A binder for this site has to satisfy charged and oily groups that sit side by side. The target, a DUF4288 domain-containing protein from Neorhizobium, presents glutamates on a helical surface next to hydrophobic side chains from helix, strand and loop. Covering the oily parts means approaching carboxylates that need water or a polar partner.

Target sequence: MELVVFGYQIVPGRDEPLAFAASLEECQREALFEREELRRNDPDIDPLGAMAIYRLTLAWPDVNGLLAVLNERTPLLDAIVVDRRLVGLVAD

Starting nanobody: QLQLVESGGGLVQAGGSMRLSCAASRNFIISAMGWHRQAPGKQRELVAKIIVEYPNYADSVKGRFTISRDNTKNTVYLQMNSLKVEDTAVYYCAARPPPRKEYYWGQGTQVTVSS

This is the structural model for those sequences.
């Protein structure tokens, strides 16, 4: 059984780390909020790069995959993401 | 639930240096971290904030204090140089984990600067 979540960059241009939400629209609102907070924090900041939004397809790992996560050999996301697709960009 | 543990406070002579640390007790994605301080009889005030990799400082500490973060440890640091008696306060760590918009606060650490 596959599940879908959406991830957005919180650092423009970088996938590490992503934050997550249940929809593209929610990711858009949250990314815009983060951009506004950055500009408020530093009004002289250079123009911000775009923040990517991805659709992530998740699937249950097999037992070996689960054990790798539980024993901290593999990050959770690496073990359960089976597809990642760019579905949006947030810019000025 | 996000928890923040401050450390590094104490007594220091004016002109000295001190480094504060604040660690999140669990792996959270945190976009904004910062330090506020409250001196006796005064309102809590922003000292420094770092959003993503972009720092901002209160005018009273610019050039003397440096905020930095280590994302691998989910920890923010405040390096305080050229300390003045007026820097005496309880220093509080704050952090905001997206998509939550509220800040979480530590319990504070006392910094006392003697002349």
């Amino acid at each position: 059984m596959e599940l879908v979540v959406f991830g957005y960059q919180i650092v423009p241009g970088r996938d590490e780390p992503l934050a997550f939400a249940a929809s593209l629209e929610e990711c858009q609102r949250e990314a815009l909020f983060e951009r506004e907070e950055l500009r408020r924090n530093d009004p002289d900041i250079d123009p911000l790069g775009a923040m990517a939004i991805y659709r992530l397809t998740l699937a249950w790992p097999d037992v070996n995959g689960l054990l790798a996560v539980l024993n901290e050999r593999t990050p959770l996301l690496d073990a359960i993401v089976v597809d990642r697709r760019l579905v949006g960009l947030v810019a000025d | 639930q996000l928890q923040l543990v401050e450390s590094g406070g104490g007594l220091v002579q004016a002109g000295g240096s001190m480094r504060l640390s604040c660690a999140a007790s669990r792996n959270f994605i945190i976009s904004a971290m910062g330090w506020h301080r409250q001196a006796p009889g005064k309102q809590r005030e922003l000292v420094a904030k770092i959003i993503v990799e972009y720092p901002n400082y209160a005018d009273s500490v610019k050039g003397r204090f440096t905020i930095s973060r280590d994302n691998t440890k989910n920890t923010v640091y405040l390096q305080m140089n050229s300390l003045k008696v007026e820097d005496t306060a309880v220093y509080y760590c704050a952090a905001r984990p997206p998509p939550r918009k509220e800040y979480y606060w530590g319990q504070g650490t006392q910094v006392t600067v003697s002349s």

Every structure and effect on binding here comes from a computational prediction, not a measurement. Residues are numbered sequentially along each chain, without an antibody numbering scheme.

At the start, the nanobody's CDR1 loop touches target Pro17 and Glu34, CDR2 gathers around target Leu38 and Asn41, and CDR3 forms salt bridges with target Glu30 and Glu34. Each design is built on and compared with the reference, the best design so far.

## Design 1: Ile29Arg and Lys101Arg

Ile29 in CDR1 rests on target Pro17, while Lys101 in CDR3 pairs with target Glu30 and lies against Phe33. With both changed to arginine, the design ranks higher and becomes the reference.

Those contacts survive, and Arg29 adds a hydrogen bond to the backbone of target Leu18. Either mutation could account for the gain.

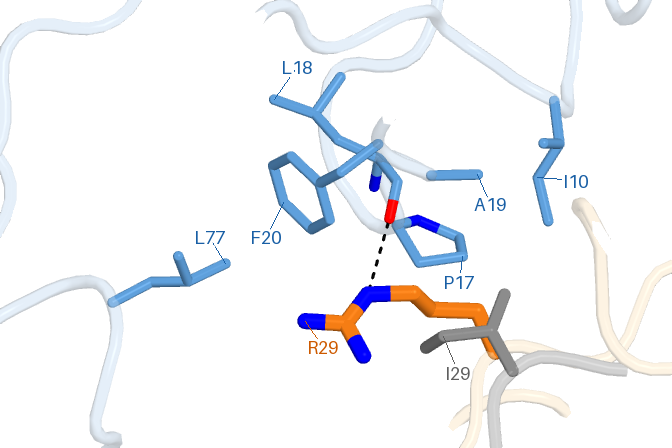
Ile29Arg near target Pro17 and Leu18, with the old side chain gray, the new one orange and target residues blue. These views use one predicted model apiece and draw its polar contacts as dashes; the text follows the consensus of the predictions, so the two can differ.

## Design 2: Lys49Gln and Pro98Tyr

Lys49 in CDR2 grazes target Asn41, and Pro98 in CDR3 sits against target Ile10 and Glu34. Predicted binding is reduced.

Gln49 hydrogen-bonds to Asn41, and Tyr98 touches target Ile10 and Ala19. However, binder Arg29 and Val52 lose their packing against target Pro17 and Leu38, respectively, suggesting a shifted fit.

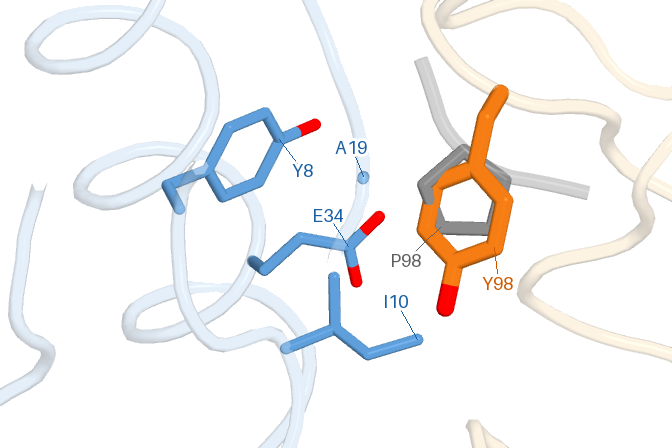
Pro98Tyr beside target Ile10, Ala19 and Glu34.

## Design 3: Ile30Trp and Arg96Gly

Ile30 in CDR1 only brushes target Ile10, whereas Arg96 in CDR3 forms a salt bridge with target Glu34. This design comes out far behind in the prediction.

The nanobody cannot be placed reliably. Losing the charge pair is a plausible cause, but so is the bulky tryptophan.

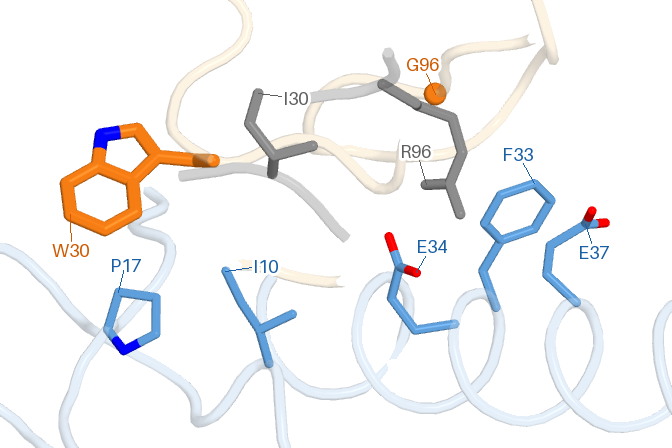
Arg96Gly and Ile30Trp with target Ile10, Phe33 and Glu34.

## Design 4: Tyr103Asp

Tyr103 in CDR3 has no consistent contact with the target. Aspartate here makes a poorer predicted binder.

Asp103 finds no partner either, and binder Lys49 gains a salt bridge to target Glu37, so the contacts do not explain the loss. Extra negative charge may be unwelcome near an acidic surface.

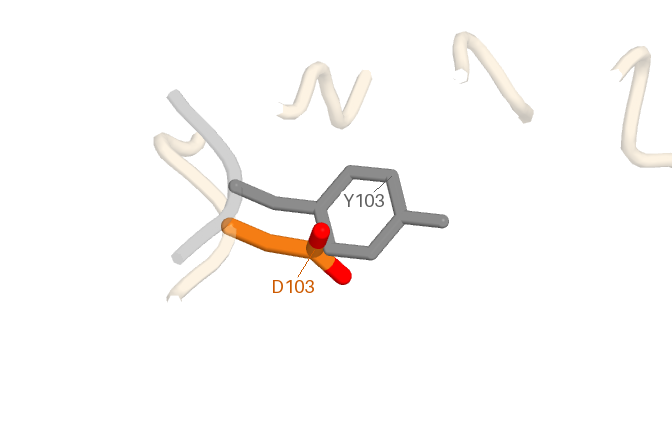
Tyr103Asp, with no target residue close enough to draw.

## Design 5: Tyr54Phe

Tyr54 in CDR2 lies against target Leu38 and Ile45, and its backbone hydrogen-bonds to target Asn41. Removing its hydroxyl leaves predicted binding essentially unchanged, and the reference keeps tyrosine.

Phenylalanine makes the same contacts, so the hydroxyl appears dispensable.

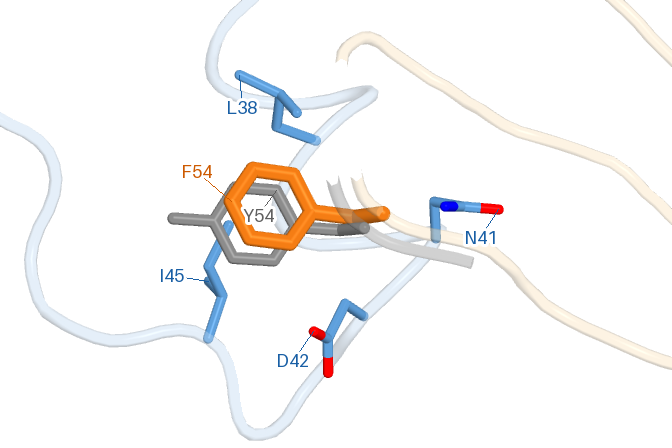
Tyr54Phe beside target Leu38, Asn41 and Ile45.

## Design 6: Lys49Tyr and Arg96His

These mutations replace the CDR2 lysine skimming target Asn41 and the CDR3 arginine paired with target Glu34. The design ranks far lower.

No dependable binding geometry emerges. Histidine is shorter than arginine and mostly neutral, so it probably cannot sustain the salt bridge, though Tyr49 may share the blame.

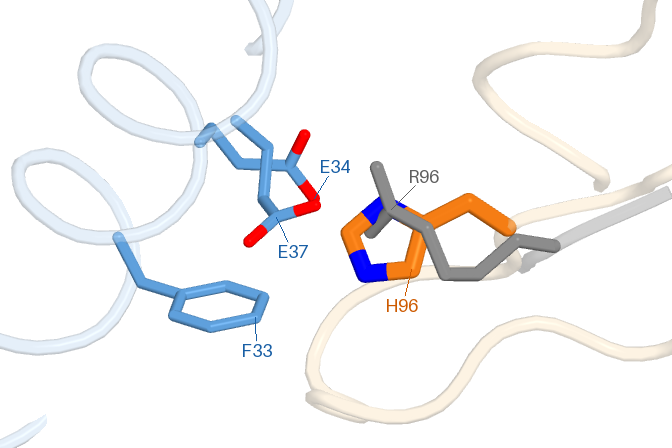
Arg96His near target Phe33, Glu34 and Glu37.

## Design 7: Pro55Ala and Pro98Asn

Pro55 in CDR2 hardly reaches target Asn41, while Pro98 in CDR3 contacts target Ile10 and Glu34. Predicted binding is sharply reduced.

The modelled complex is too uncertain to interpret. Proline restricts the backbone, so these replacements may loosen both loops.

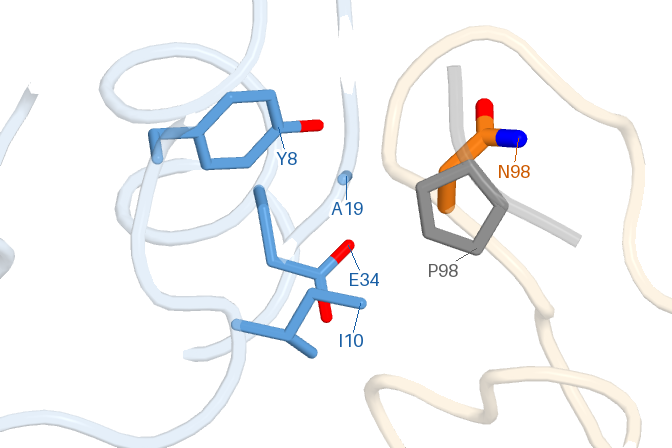
Pro98Asn with target Ile10, Ala19 and Glu34.

## Design 8: Arg26His and Ile51Lys

Arg26 in CDR1 forms a salt bridge with target Glu72, and Ile51 in CDR2 nestles among target Glu37, Leu38 and Asn41. The pair comes out behind in the prediction.

Lys51 forms salt bridges with target Glu34 and Glu37, but His26 has no partner, and binder Ser31 and Tyr54 lose their hydrogen bonds to the target. The new charge pairs may not repay those losses and the cost of stripping water from lysine.

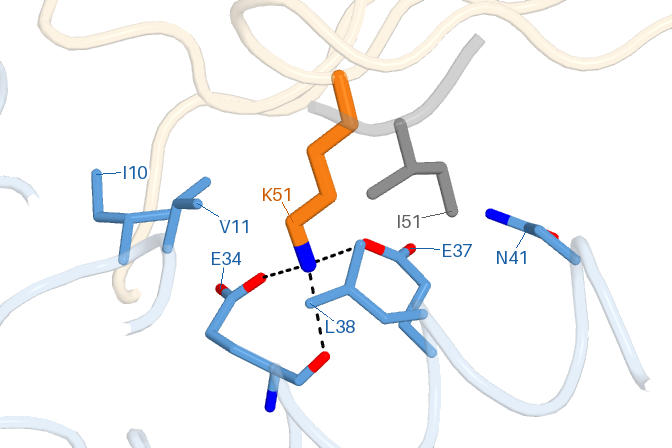
Ile51Lys among target Glu34, Glu37, Leu38 and Asn41.

## Design 9: Pro98Leu

This time the CDR3 proline against target Ile10 and Glu34 changes alone. The result is a much poorer predicted binder.

Leu98 touches target Ile10 and Ala19, while binder Arg29 and Val52 lose the same packing as in design 2. Hydrophobicity seems insufficient here: proline's compact shape or rigid backbone probably matters.

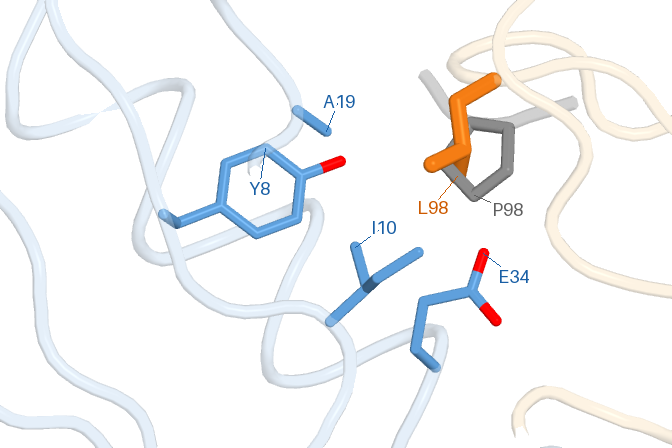
Pro98Leu beside target Ile10, Ala19 and Glu34.

## Design 10: Tyr54Trp and Arg101Phe

Tyr54 in CDR2 covers target Leu38 and Ile45, and Arg101 in CDR3 engages target Glu30 and Phe33. This combination ranks far below the reference.

Its position on the target is unresolved. Phenylalanine cannot form a salt bridge, and tryptophan may be too wide, but the effects cannot be separated.

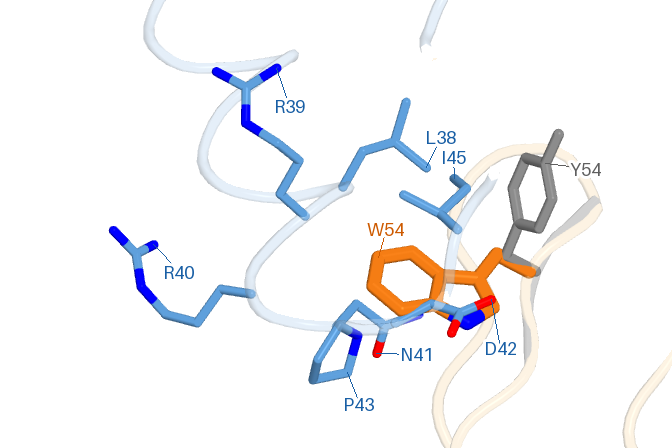
Tyr54Trp, laid onto the earlier design's pose, near target Leu38, Asn41 and Ile45.

## Design 11: Tyr54Met and Pro55Val

In CDR2, Tyr54 contacts target Leu38, Ile45 and Asn41, the last of which Pro55 also grazes. Changing both reduces predicted binding.

Met54 keeps the hydrophobic contacts but loses the backbone hydrogen bond, and binder Ser31, Ile51 and Val52 also lose contacts. Val55 makes no lasting contact, and the loop may be less well shaped without proline.

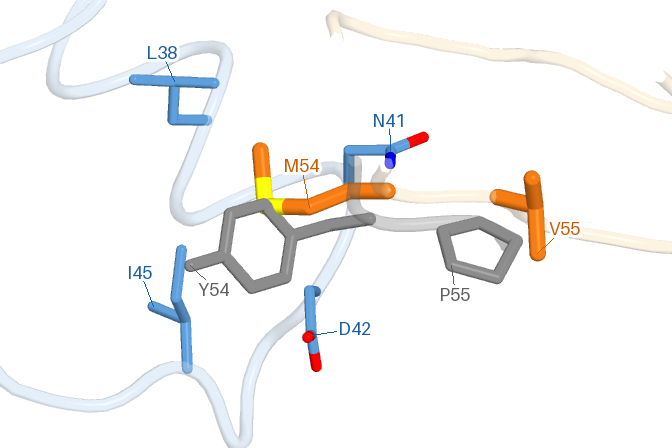
Tyr54Met and Pro55Val with target Leu38, Asn41 and Ile45.

## Design 12: Arg29Ile and Pro99Gly

Arg29 in CDR1, which touches target Pro17 and the Leu18 backbone, reverts to isoleucine. Pro99 in CDR3, resting on target Glu30, becomes glycine. Predicted binding is improved, making this the new reference.

Ile29 retains the Pro17 contact, and the Gly99 backbone hydrogen-bonds to target Glu34, although binder Arg101 loses its salt bridge. Glycine may let the loop settle against the helix, but the reversion may also contribute.

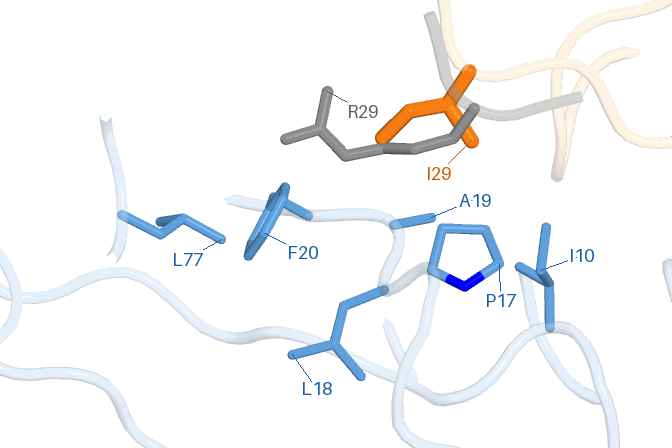
Arg29Ile near target Pro17, Leu18 and Phe20.

## Design 13: Val52Trp and Tyr54Arg

In CDR2, Val52 touches target Val11, and Tyr54 covers target Leu38 and Ile45. The design ranks about level with the reference and is not carried forward.

Trp52 spreads across target Ile10, Val11 and Pro17. Arg54 preserves tyrosine's backbone hydrogen bond and packing, presumably using its hydrocarbon stem for the latter. Broader contact brings no net predicted gain.

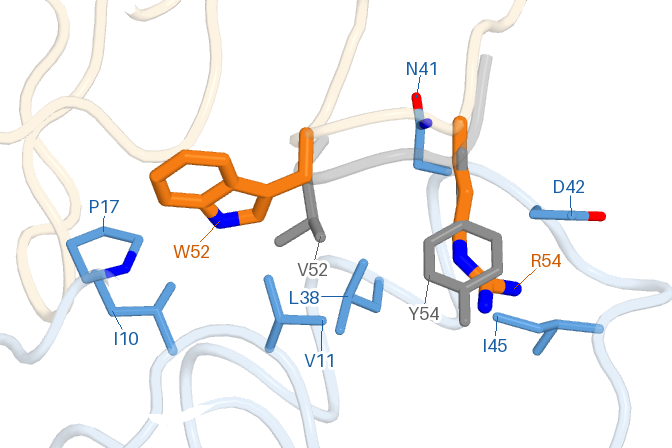
Tyr54Arg and Val52Trp with target Val11, Pro17, Leu38 and Ile45.

## Design 14: Ile30Trp

Ile30 in CDR1, in marginal contact with target Ile10, now changes alone. The design falls far behind in the prediction.

Trp30 finds no stable contact, and binder Gly99 loses its hydrogen bond to target Glu34. The large ring may disturb how the binder's loops fit together. Design 3's loss therefore cannot be pinned on Arg96Gly alone.

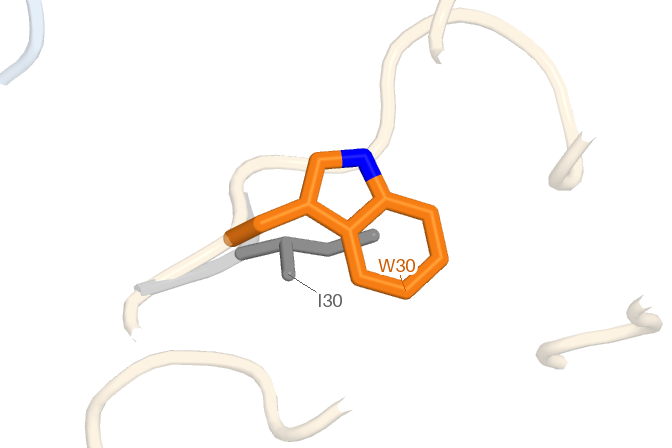
Ile30Trp, with no target residue near enough to show.

## Design 15: Pro97Leu and Arg100Glu

Both CDR3 residues lightly touch target Glu34, and Arg100 also skims target Phe33. Mutating them gives a poorer predicted binder.

The new contacts remain marginal and explain little. Repulsion from the target's glutamates or lost proline rigidity could be responsible.

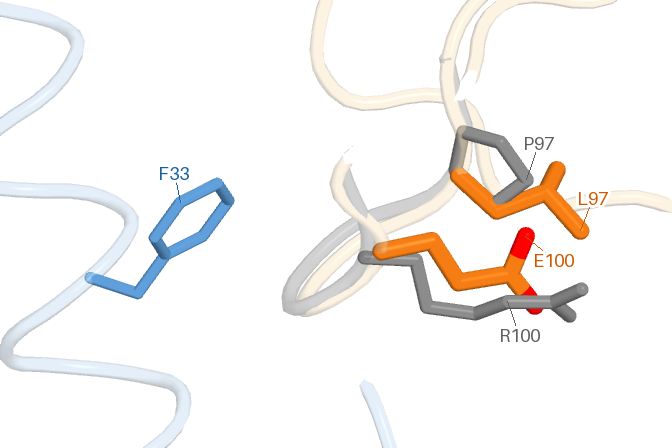
Arg100Glu and Pro97Leu near target Phe33.

## Design 16: Val52Ala

Val52 in CDR2 leans on target Val11. Trimmed to alanine, it yields a design that comes out ahead in the prediction and becomes the reference.

Ala52 still reaches Val11, and binder Arg96 gains packing against target Glu37. A subtle adjustment of fit may help, though tryptophan's tolerance in design 13 argues against simple crowding.

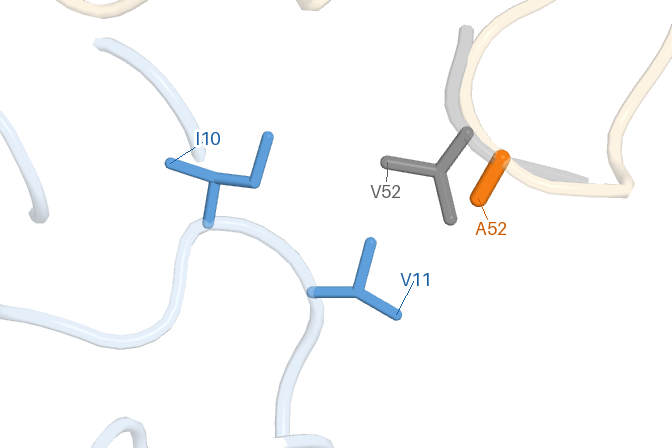
Val52Ala beside target Ile10 and Val11.

## Design 17: Ile29Arg and Pro98Met

Ile29 in CDR1 now lies against target Pro17 and Phe20, and Pro98 in CDR3 against target Ile10, Ala19 and Glu34. Predicted binding is greatly reduced.

Arg29 trades its packing for a hydrogen bond to the target's Leu18 backbone, Met98 touches only Pro17, and binder Gly99 loses its hydrogen bond. Again, CDR3 seems to depend on this proline.

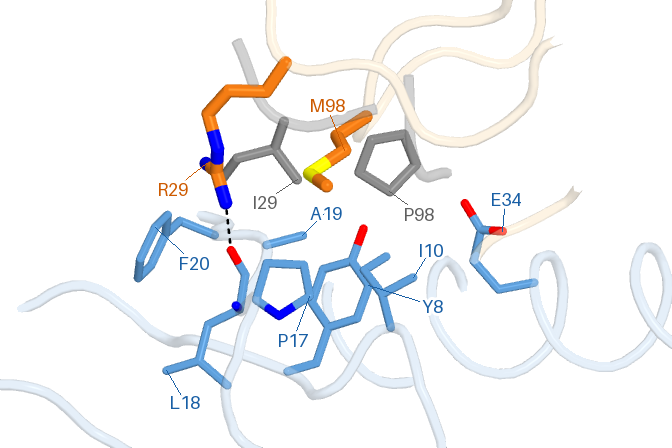
Pro98Met and Ile29Arg with target Ile10, Pro17, Leu18 and Phe20.

## Design 18: Ile29Arg

Only the CDR1 isoleucine on target Pro17 and Phe20 changes. The design ranks lower.

Arg29 again bonds to the backbone of target Leu18, which apparently does not make up for the lost hydrophobic packing. This hints that Lys101Arg helped in design 1, although the surrounding sequence differs and Arg29 still touched Pro17 there.

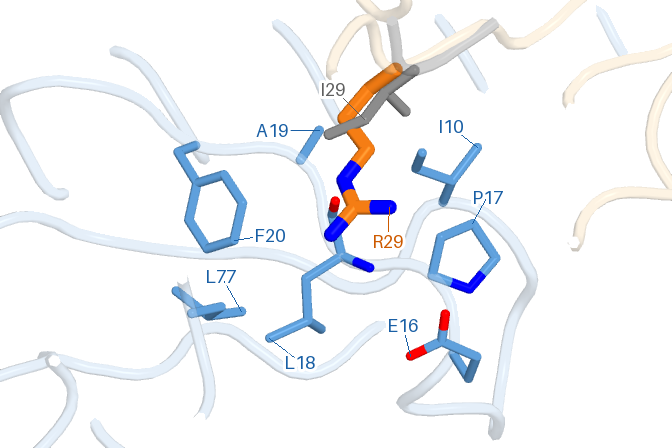
Ile29Arg beside target Pro17, Leu18 and Phe20.

## Design 19: Lys49Ser and Asn56Thr

Both CDR2 residues sit against target Asn41, and Asn56 also hydrogen-bonds to its backbone. The prediction puts this pair behind the reference.

Thr56 preserves asparagine's contacts, while Ser49 scarcely reaches Asn41. Serine's shorter reach is a plausible cause, though neither mutation is tested alone.

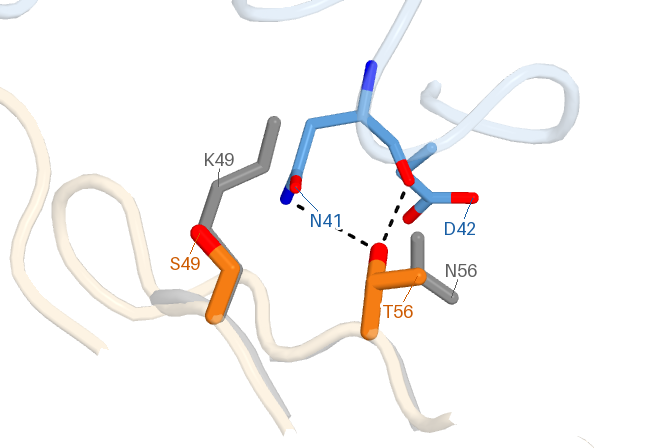
Asn56Thr and Lys49Ser near target Asn41 and Asp42.

## What this target wants

The best design overall is design 16, which carries Val52Ala, Pro99Gly and Lys101Arg. It ranks far higher than the starting nanobody, and its interface is predicted with confidence.

Final sequence: QLQLVESGGGLVQAGGSMRLSCAASRNFIISAMGWHRQAPGKQRELVAKIIAEYPNYADSVKGRFTISRDNTKNTVYLQMNSLKVEDTAVYYCAARPPGRREYYWGQGTQVTVSS

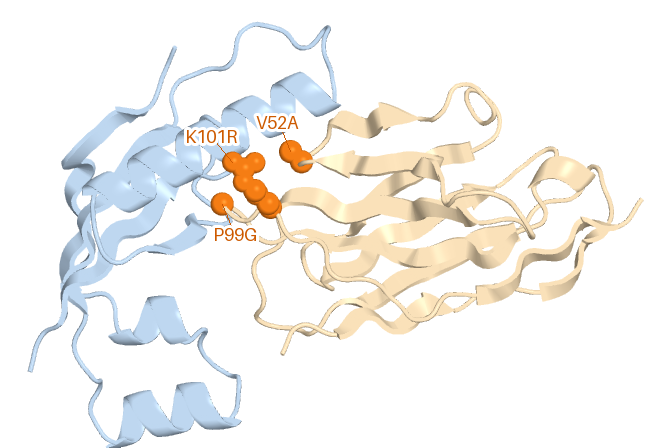
The final complex, with the target pale blue, the binder pale orange and side chains that differ from the start as orange spheres.

The predictions favor surrounding target Glu34 with polar partners: the binder's positive Arg96, the Ser31 hydroxyl and the Gly99 backbone. Binder Glu53 pairs with target Arg14, and Arg101 lies on target Phe33. Target Asn41 takes hydrogen bonds from binder Asn56 and the Tyr54 backbone, with Lys49 alongside.

For the oily surfaces, they favor binder Ile29 on target Pro17 and Phe20, Ile51 on target Leu38, a small Ala52 on target Val11, and especially Pro98 on target Ile10 and Ala19. Binder position 54 suits a side chain that covers target Leu38 and Ile45, with tyrosine and phenylalanine serving equally well.

The predictions disfavor replacing binder Pro98 or putting tryptophan at binder position 30. Designs that remove Arg96, swap Ile51 for lysine or add acidic residues to CDR3 also rank lower, though most of that evidence comes from paired mutations.